Interviewer: The target is the CRISPR system Cms protein Csm2, from Nostocales.
Target sequence: MRELVKHAEQFGPYLKQQRLETNQVRKFLDAVNRLKADLGETGDFTKIETEVVLLKPKLAYAAARQRAAKPLGDVMSVAIDKVHSKEDFERLVQLLESIIAYHKAEGGK
Starting binder sequence: SNELEEILRKYAGSSASELIKELEKYATKVIAEFFDGGSRRAELAKELSEIIDALSVAYALEEEEEEEANN

Here is the predicted structure of the unmutated complex.
């Protein structure tokens, strides 16, 4: 086991073996996209603010069911703490979509 | 990136817990930069995707280390 960590230059092949499954991420993405649509209709971040915070336990639940979702969940939970406005929420959506796109490009589903 | 590779090399002989802490610290920094904006948002998002992959491996290593300690 420690030999995997000692071979940092070979870390890339092990990253491929730990692929993130997109089905659990899809449920989170669906929730985020619904909030995006709600925000687009009202223009008022305060109307979704509580639901944005509630994304954090949803991420924790996904990680509990699928270990591969924990790293994404941890990163997104930190990012959610940065969200205090409509513009911040738009950045959160952009970040999430970009991470998923890069994961799919690396051979994810 | 060069910074992620340095972390992986520096902590290659460390416990998985120490590697995880450093990766989380770096991820927090990159997230803050992403929200502060600028022209590097695409690069920062790609870096976070790479950090997420590294954390995936580090958590698997931590689980194996815990199993070895119990044997």
């Amino acid at each position: 086991m420690r030999e995997l960590v000692k071979h940092a230059e070979q870390f890339g092949p092990y990253l491929k073996q730990q692929r993130l499954e997109t089905n659990q991420v899809r449920k989170f993405l669906d929730a985020v996209n619904r909030l995006k649509a709600d925000l687009g209709e009202t223009g008022d971040f305060t109307k979704i603010e509580t639901e944005v915070v509630l994304l954090k336990p949803k991420l924790a639940y996904a990680a509990a069911r699928q270990r591969a979702a924990k790293p994404l969940g941890d990163v997104m939970s930190v990012a959610i703490d940065k969200v205090h406005s409509k513009e911040d929420f738009e950045r959160l959506v952009q970040l999430l979509e970009s991470i998923i796109a890069y994961h799919k490009a690396e051979g994810g589903k | 990136s060069n910074e992620l590779e340095e972390i992986l090399r520096k902590y290659a002989g460390s416990s998985a817990s120490e590697l995880i802490k450093e990766l989380e610290k770096y991820a927090t920094k990159v997230i803050a930069e992403f929200f502060d904006g600028g022209s590097r948002r695409a690069e920062l998002a790609k870096e976070l995707s790479e950090i997420i992959d590294a954390l995936s491996v580090a958590y698997a290593l931590e689980e194996e280390e815990e199993e070895e300690a119990n044997n």

Designer: Every structure and every binding effect discussed here is a computational prediction; none comes from a laboratory measurement.

Interviewer: The first reference is the starting design itself. The first candidate carries A32Q + L48F. What do the old residues do?

Designer: Ala32, on the binder's second helix, only just reaches the target's Lys82. Leu48, on the third helix, packs against the target's Leu95. With both edits in place, the candidate is predicted to bind far worse, and the reference stays. The model no longer settles on a trustworthy complex, so there are no new contacts to read, and the pair can't be divided into a harmful and a harmless edit.

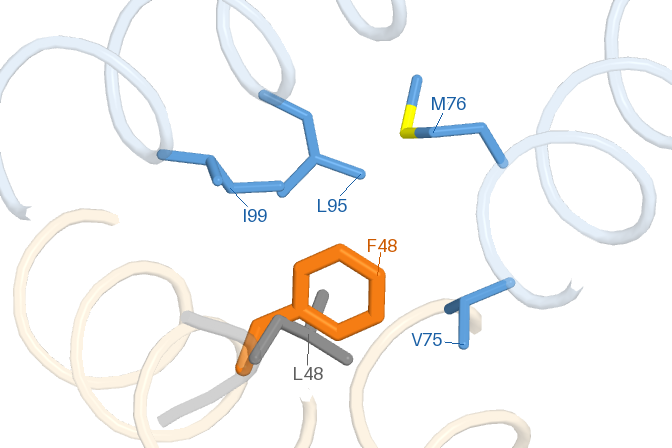
Close-up of L48F, with the old side chain in gray, the new one in orange and the target's Val75, Met76, Leu95 and Ile99 in blue. Each close-up shows one of several predicted models, with close polar atoms joined by dashes; the text goes by what most predictions agree on, which may be fewer bonds.

Interviewer: Next come three edits to the same reference: L8A + A32D + R41N.

Designer: Leu8, on the first helix, packs on the target's Phe11. Ala32 has that faint touch on Lys82. Arg41, at the start of the third helix, lies against the target's Arg91, a residue of the same charge. The candidate and the reference are predicted to be about equal binders, so nothing is carried forward. Asp32 now forms a salt bridge with Lys82, and Asn41 hydrogen-bonds to Arg91, while Ala8 keeps only a slight touch on Leu4. Perhaps the new polar contacts offset the lost hydrophobic one, but the three edits aren't separated.

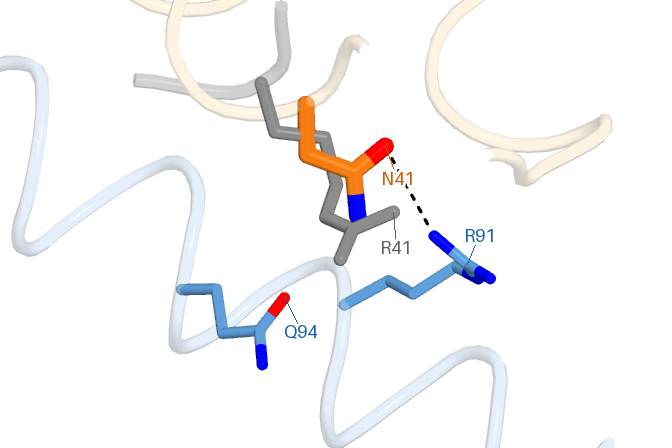
Close-up of R41N beside the target's Arg91 and Gln94.

Interviewer: Now E24K + Y59L. What are Glu24 and Tyr59 doing beforehand?

Designer: Glu24, on the second helix, sits near the target's Asp74, negative beside negative. Tyr59, on the third helix, packs on the target's Lys70 and Pro71 and hydrogen-bonds to Asp74. This candidate outperforms the reference in silico and becomes the new one, carrying both edits. Lys24 makes a salt bridge with Asp74, though it also comes close to the like-charged Lys70. Leu59 still packs on Lys70 and Pro71 but has no hydrogen bond to offer. Replacing a repulsion with an attraction at position 24 is a likely reason for the gain, but this candidate alone can't prove it.

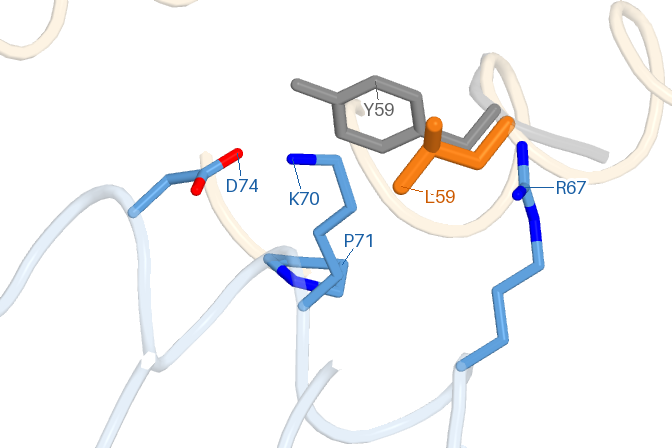
Close-up of Y59L with the target's Arg67, Lys70, Pro71 and Asp74.

Interviewer: The reference now has Lys24 and Leu59. The next candidate has a single edit, L59Y, which puts the tyrosine back.

Designer: Leu59 packs on the target's Lys70 and Pro71, and that is all it does. Restoring tyrosine gives a better predicted binder, so L59Y is carried forward. Tyr59 keeps both packing contacts and regains its hydrogen bond to Asp74, which probably accounts for the improvement. There is a second lesson. The reference now differs from the starting design only by E24K, and it has come out ahead twice in a row, so the predictions credit that charge reversal by itself.

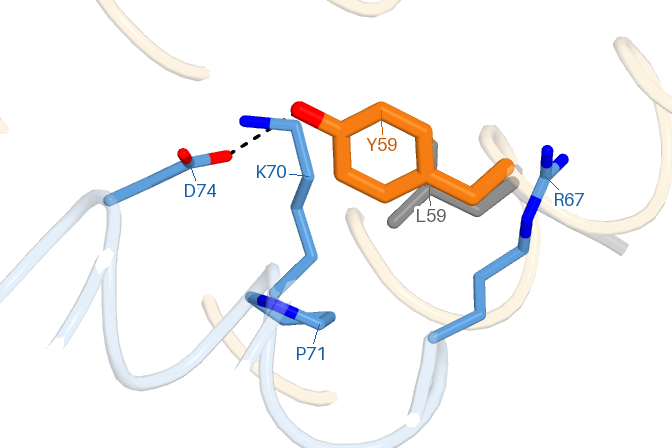
Close-up of L59Y with the target's Arg67, Lys70, Pro71 and Asp74.

Interviewer: On to the second helix, with F35H.

Designer: Phe35 is one of the busiest residues in the interface. It packs on the target's Ala79, Lys82, Val83, Asp88, Arg91 and Leu92. As histidine, it makes the candidate a poorer predicted binder, and the reference keeps its phenylalanine. His35 holds on to only Lys82 and Asp88. A smaller, more polar ring probably fills this largely greasy pocket less well. A few neighboring residues pick up contacts, evidently not enough to compensate.

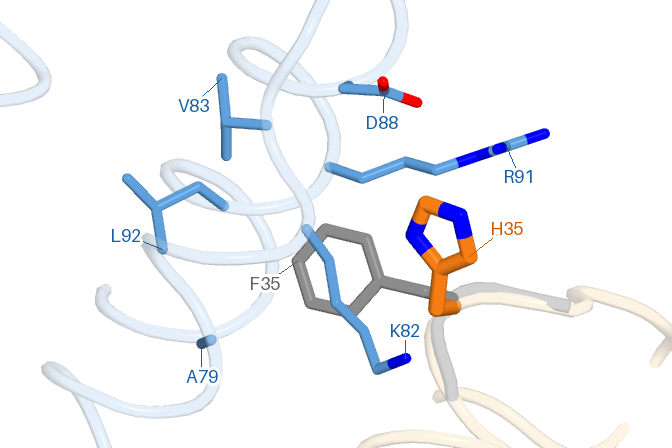
Close-up of F35H among the target's Ala79, Lys82, Val83, Asp88, Arg91 and Leu92.

Interviewer: Three edits on the third helix follow: A45R + S49A + D53F.

Designer: Ala45 brushes the target's Leu95, Ser98, Ile99 and Tyr102. Ser49 packs on Tyr102 and hydrogen-bonds to His103. Asp53 packs on Leu15 and also hydrogen-bonds to His103. Together the edits underperform in silico, and none is kept. Arg45 does well on paper, packing on Gln94, Leu95 and Ser98 and hydrogen-bonding to Ser98. Ala49 packs on Ile99 and Tyr102, and Phe53 moves to Leu4 as the whole pose shifts. Both hydrogen bonds to His103 are gone, which may be part of the cost, but three edits at once leave the blame shared.

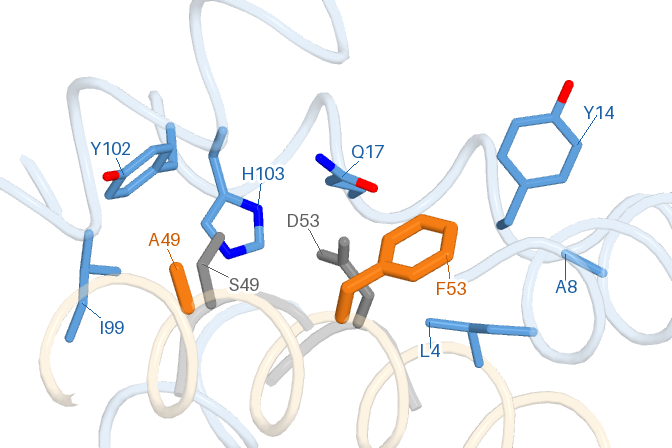
Close-up of D53F and S49A with the target's Leu4, Ala8, Tyr14, Gln17, Ile99, Tyr102 and His103.

Interviewer: Then a narrower version, A45R + D53F, with Ser49 left alone.

Designer: The starting contacts are the same: a light touch from Ala45, and Asp53 on Leu15 with its hydrogen bond to His103. Again the candidate is predicted to bind worse than the reference, so the S49A edit isn't needed to produce a loss. Arg45 repeats its contacts with Gln94, Leu95 and Ser98. Phe53 stays on Leu15 this time, but it can't replace the hydrogen bond to His103. That missing bond is a plausible cause, although A45R hasn't been tested apart from D53F.

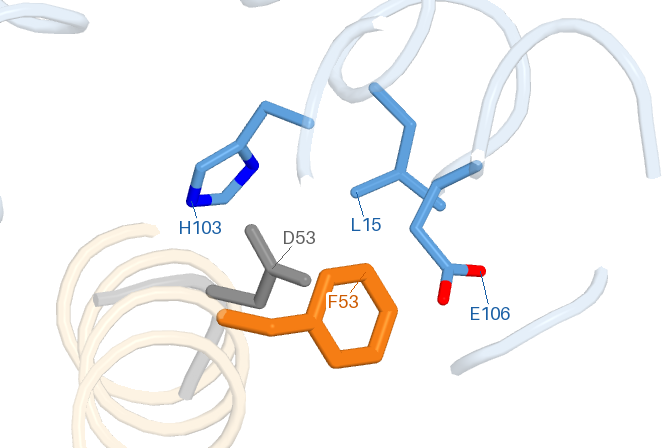
Close-up of D53F with the target's Leu15, His103 and Glu106.

Interviewer: What about E50K, also on the third helix?

Designer: Glu50 has no lasting contact with the target. Lysine there leaves predicted binding essentially unchanged, and the reference stands. Lys50 finds no steady partner either, so a flat result is what one would expect.

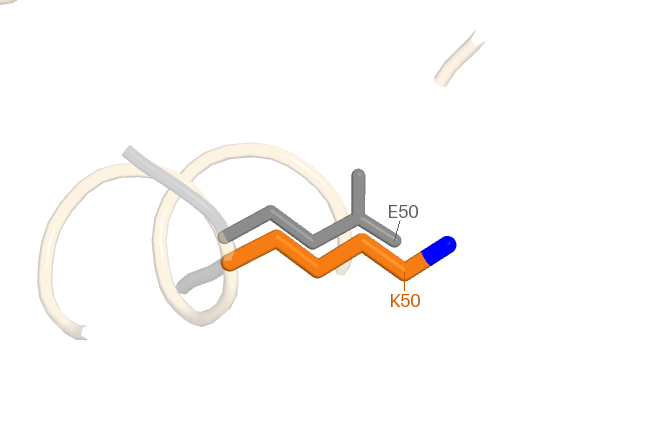
Close-up of E50K, where no target residue is near enough to be drawn.

Interviewer: L48F returns, this time paired with E63D.

Designer: Leu48 packs on the target's Leu95, and Glu63, near the end of the third helix, just grazes Arg67. The pair makes a poorer predicted binder, and the reference doesn't change. Yet the new contacts look respectable: Phe48 packs on both Leu95 and Ile99, and Asp63 forms a salt bridge with Arg67. Arg41 does lose its packing on Arg91, but the contacts don't really explain the size or source of the loss.

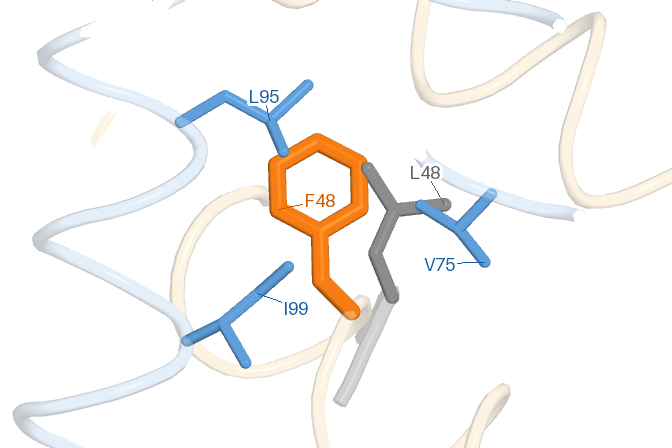
Close-up of L48F with the target's Val75, Leu95 and Ile99.

Interviewer: The next candidate changes two neighboring phenylalanines and a serine: F34Q + F35D + S56L.

Designer: Phe34 packs on the target's Arg91, Gln94 and Leu95, Phe35 has its broad set of contacts around Ala79 and Leu92, and Ser56 lightly touches Pro71. The candidate is predicted to bind far worse, so all three edits are dropped. Gln34 and Asp35 have no steady contact with the target, and the pose moves. Leu56 does pack on Gln18 and Pro71, but that is small compensation. Swapping two large aromatic side chains for polar ones most likely strips out much of the hydrophobic contact, though the individual shares are unknown.

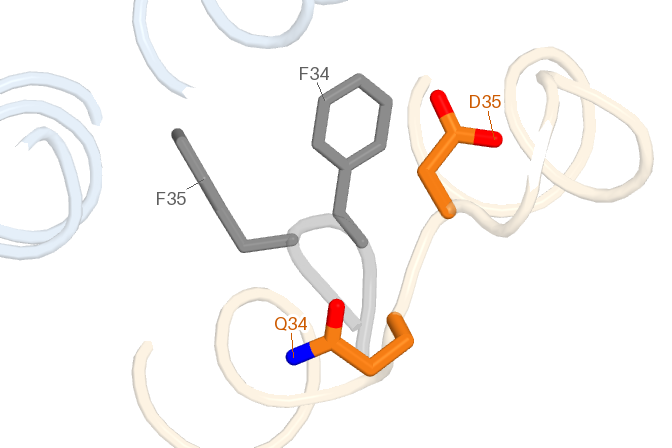
Close-up of F35D and F34Q, with the old binder laid onto the new pose and no target residue near enough to be drawn.

Interviewer: Now E50K + I52T + L61R, all on the third helix.

Designer: Glu50 is still without a partner. Ile52 packs on the target's Pro71, Leu72, Val75, Ile99 and His103, and Leu61 packs on Met1 and Arg2. This candidate is predicted to bind better, and all three edits enter the reference. That is surprising from the contacts of the edited residues. Lys50 barely meets Phe11, Thr52 keeps only Pro71 and Ile99, and Arg61 has no steady contact. Nearby, Ser49 gains a hydrogen bond to the backbone of Ile99, and Arg41 packs on Gln94. Because E50K was neutral alone, the gain may lie with the other two edits or with the combination, and the contacts don't settle it.

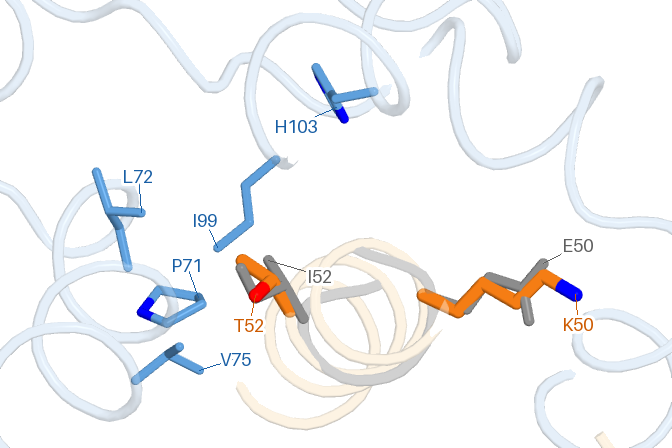
Close-up of I52T and E50K with the target's Pro71, Leu72, Val75, Ile99 and His103.

Interviewer: With Lys50, Thr52 and Arg61 in the reference, the next edit is I31F.

Designer: Ile31, in the middle of the second helix, packs on the target's Val75, Val78 and Ala79. Phenylalanine at this position underperforms by a wide margin in silico, and isoleucine stays. The model gives no dependable complex, so the new contacts can't be read. One inference is that the larger aromatic ring doesn't fit where the isoleucine sat.

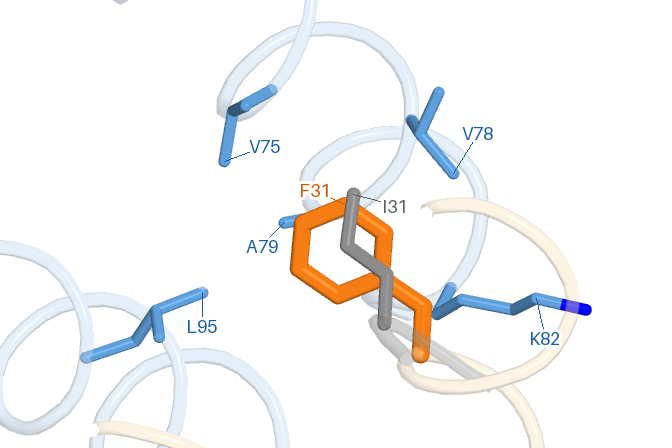
Close-up of I31F with the target's Val75, Val78, Ala79, Lys82 and Leu95.

Interviewer: And K46L?

Designer: Lys46, on the third helix, packs on the target's Tyr102. The swap to leucine makes no real difference to predicted binding, and the reference keeps lysine. Leu46 packs on the same tyrosine. Both side chains have a carbon-rich stretch to lay against an aromatic ring, which may be why either is accepted.

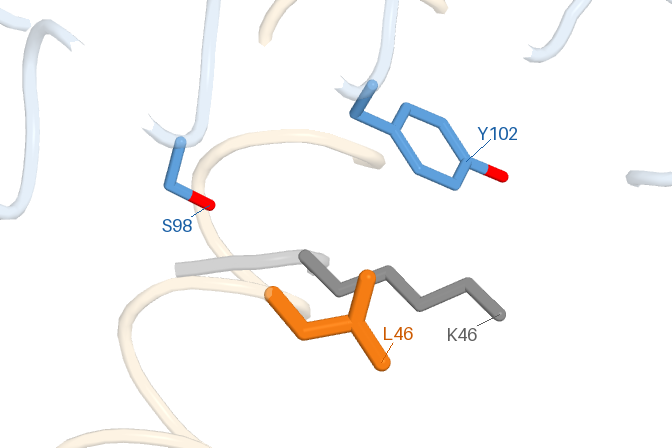
Close-up of K46L with the target's Ser98 and Tyr102.

Interviewer: Next is L8K + D53Y, which returns to position 53 with a different aromatic.

Designer: In this reference, Leu8 packs on the target's Leu4, Val5 and Ala8. Asp53 packs on Phe11 and Leu15 and hydrogen-bonds to His103. The candidate is on a par with the reference, which therefore remains. Lys8 loses its steady contacts, while Tyr53 packs on Tyr102, His103 and Glu106 in a shifted pose. Tyr53's new packing may balance what is lost, but with two edits that stays a guess.

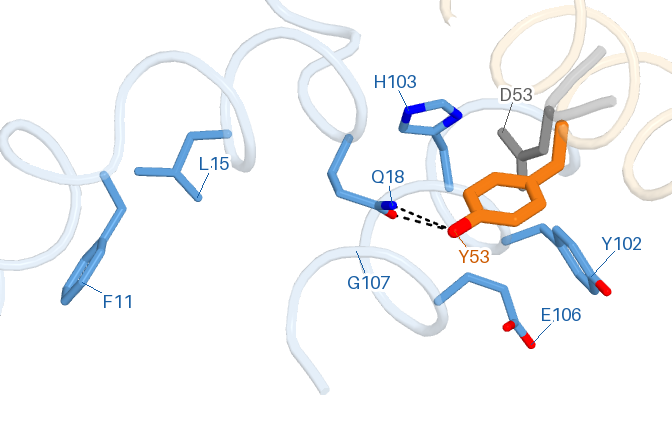
Close-up of D53Y with the target's Phe11, Leu15, Gln18, Tyr102, His103, Glu106 and Gly107.

Interviewer: Back to the first helix for Y11L.

Designer: Tyr11 has only a marginal touch on the target's Met1. Predicted binding holds level, and the edit isn't adopted. Leu11 makes no steady contact, so little was at stake at this position.

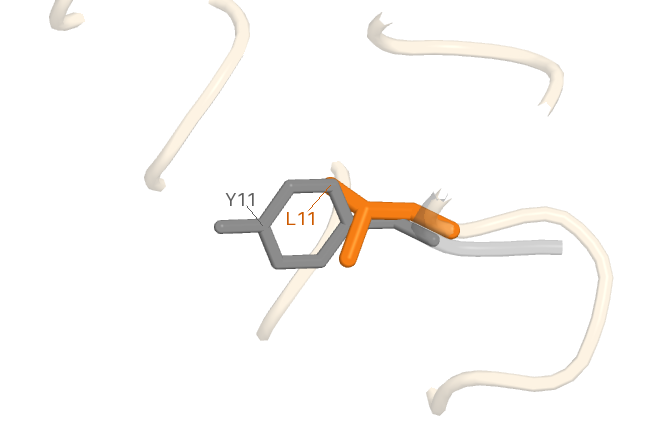
Close-up of Y11L, where no target residue is near enough to be drawn.

Interviewer: Now L48F entirely by itself.

Designer: Leu48 still packs on the target's Leu95. Alone, the edit is predicted to bind far worse, and leucine stays. Phe48 actually touches more of the target: Val75, Met76, Leu95 and Ile99. But the pose shifts, Thr52 loses Ile99, Arg41 loses Gln94, and Asp53 loses its hydrogen bond to His103. The bulkier ring probably pushes its surroundings out of place, so more contact at one residue doesn't mean a better interface.

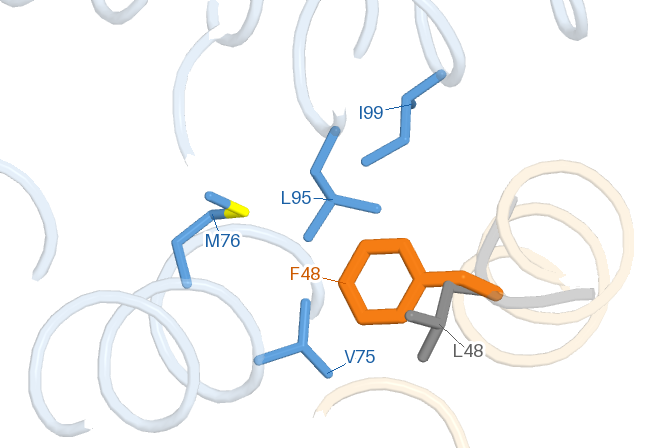
Close-up of L48F with the target's Val75, Met76, Leu95 and Ile99.

Interviewer: Position 35 comes up again, with F35M.

Designer: Phe35 still packs on Ala79, Lys82, Val83, Asp88, Arg91 and Leu92. With methionine the candidate is predicted to bind about as well as the reference, which is retained. Met35 keeps Ala79, Lys82, Asp88 and Arg91, and its backbone hydrogen-bonds to Arg91. Methionine is long and hydrophobic, which probably lets it stand in for phenylalanine where histidine could not.

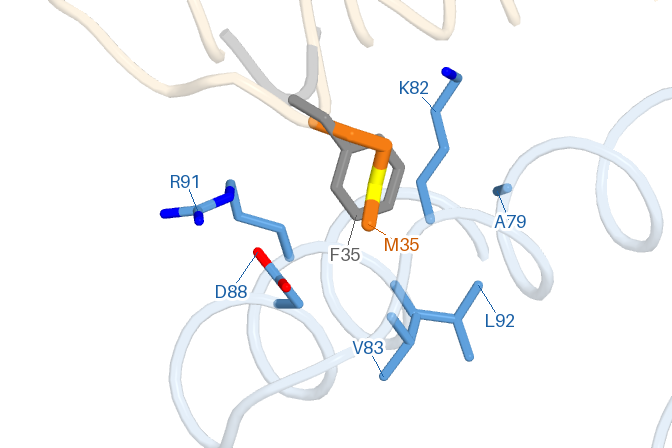
Close-up of F35M with the target's Ala79, Lys82, Val83, Asp88, Arg91 and Leu92.

Interviewer: Then A12K, in the loop after the first helix.

Designer: Ala12 touches the target's Met1 and Val5 only faintly. The edit is neutral in silico, and alanine remains. Lys12 has no steady contact, so a minor touch has been given up at no visible cost.

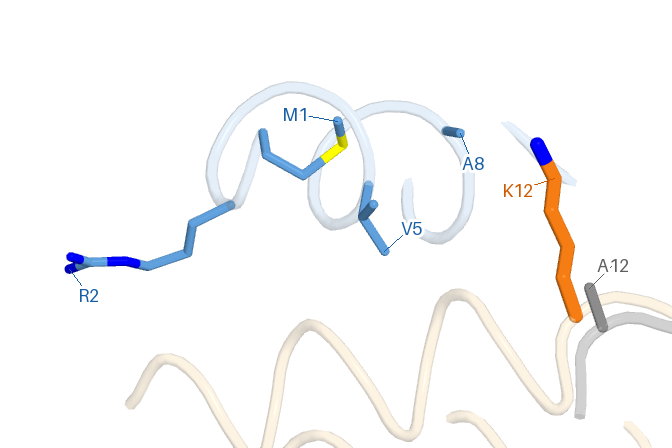
Close-up of A12K with the target's Met1, Arg2, Val5 and Ala8.

Interviewer: And A16P, near the start of the second helix?

Designer: Ala16 makes no steady contact with the target. Proline there leaves the prediction about where it was, and the reference is unchanged. Pro16 touches nothing either. Lys24 does lose its salt bridge with Asp74, and the contacts don't explain why that goes unpunished.

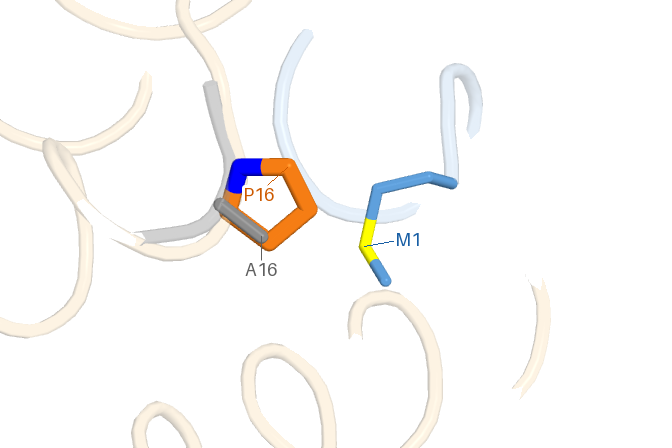
Close-up of A16P with the target's Met1.

Interviewer: Which design is the overall best, then?

Designer: The reference that came from E50K + I52T + L61R. Relative to the start, it carries E24K + E50K + I52T + L61R, and it is predicted to bind far better.
Final binder sequence: SNELEEILRKYAGSSASELIKELKKYATKVIAEFFDGGSRRAELAKELSKITDALSVAYAREEEEEEEANN

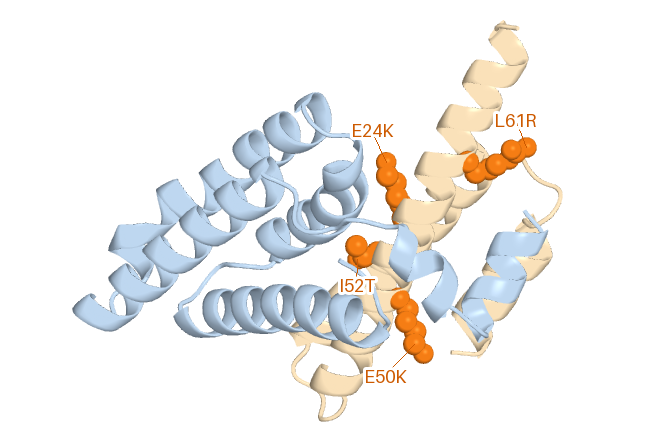
The whole final complex, with the target in pale blue, the binder in pale orange and the side chains that differ from the start as orange spheres.

Interviewer: What does this target want from a binder?

Designer: The predictions favor a greasy second helix. Position 35 needs a large hydrophobic side chain: phenylalanine and methionine do about equally well against the target's Ala79, Lys82 and Arg91, histidine is worse, and aspartate appears in a candidate that fails badly. Phe34 seems to want the same care, though its only test came alongside other edits. Ile31 should stay against Val75, Val78 and Ala79, because phenylalanine there is strongly disfavored.

Interviewer: And the third helix?

Designer: Keep Leu48 against Leu95. Phenylalanine loses in all three candidates that carry it, including the one where it stands alone. Tyr59 is favored over leucine, combining packing on Lys70 and Pro71 with a hydrogen bond to Asp74. At position 53, phenylalanine appears only in losing pairs or trios, while tyrosine, paired with L8K, breaks even, so aspartate is the cautious choice. Threonine at 52 and arginine at 61 belong to a winning combination, but their separate values are unknown.

Interviewer: Where does charge matter?

Designer: Beside Asp74. Lysine at position 24 is favored over glutamate, most likely because it removes a clash of like charges, and a salt bridge may add to that. Positions 11, 12, 16, 46 and 50 tolerate the single edits tried, so they offer freedom but little predicted gain. The things to avoid are polar replacements in the hydrophobic core of the interface, bulkier rings where a leucine or isoleucine already fits, and negative charge near Asp74.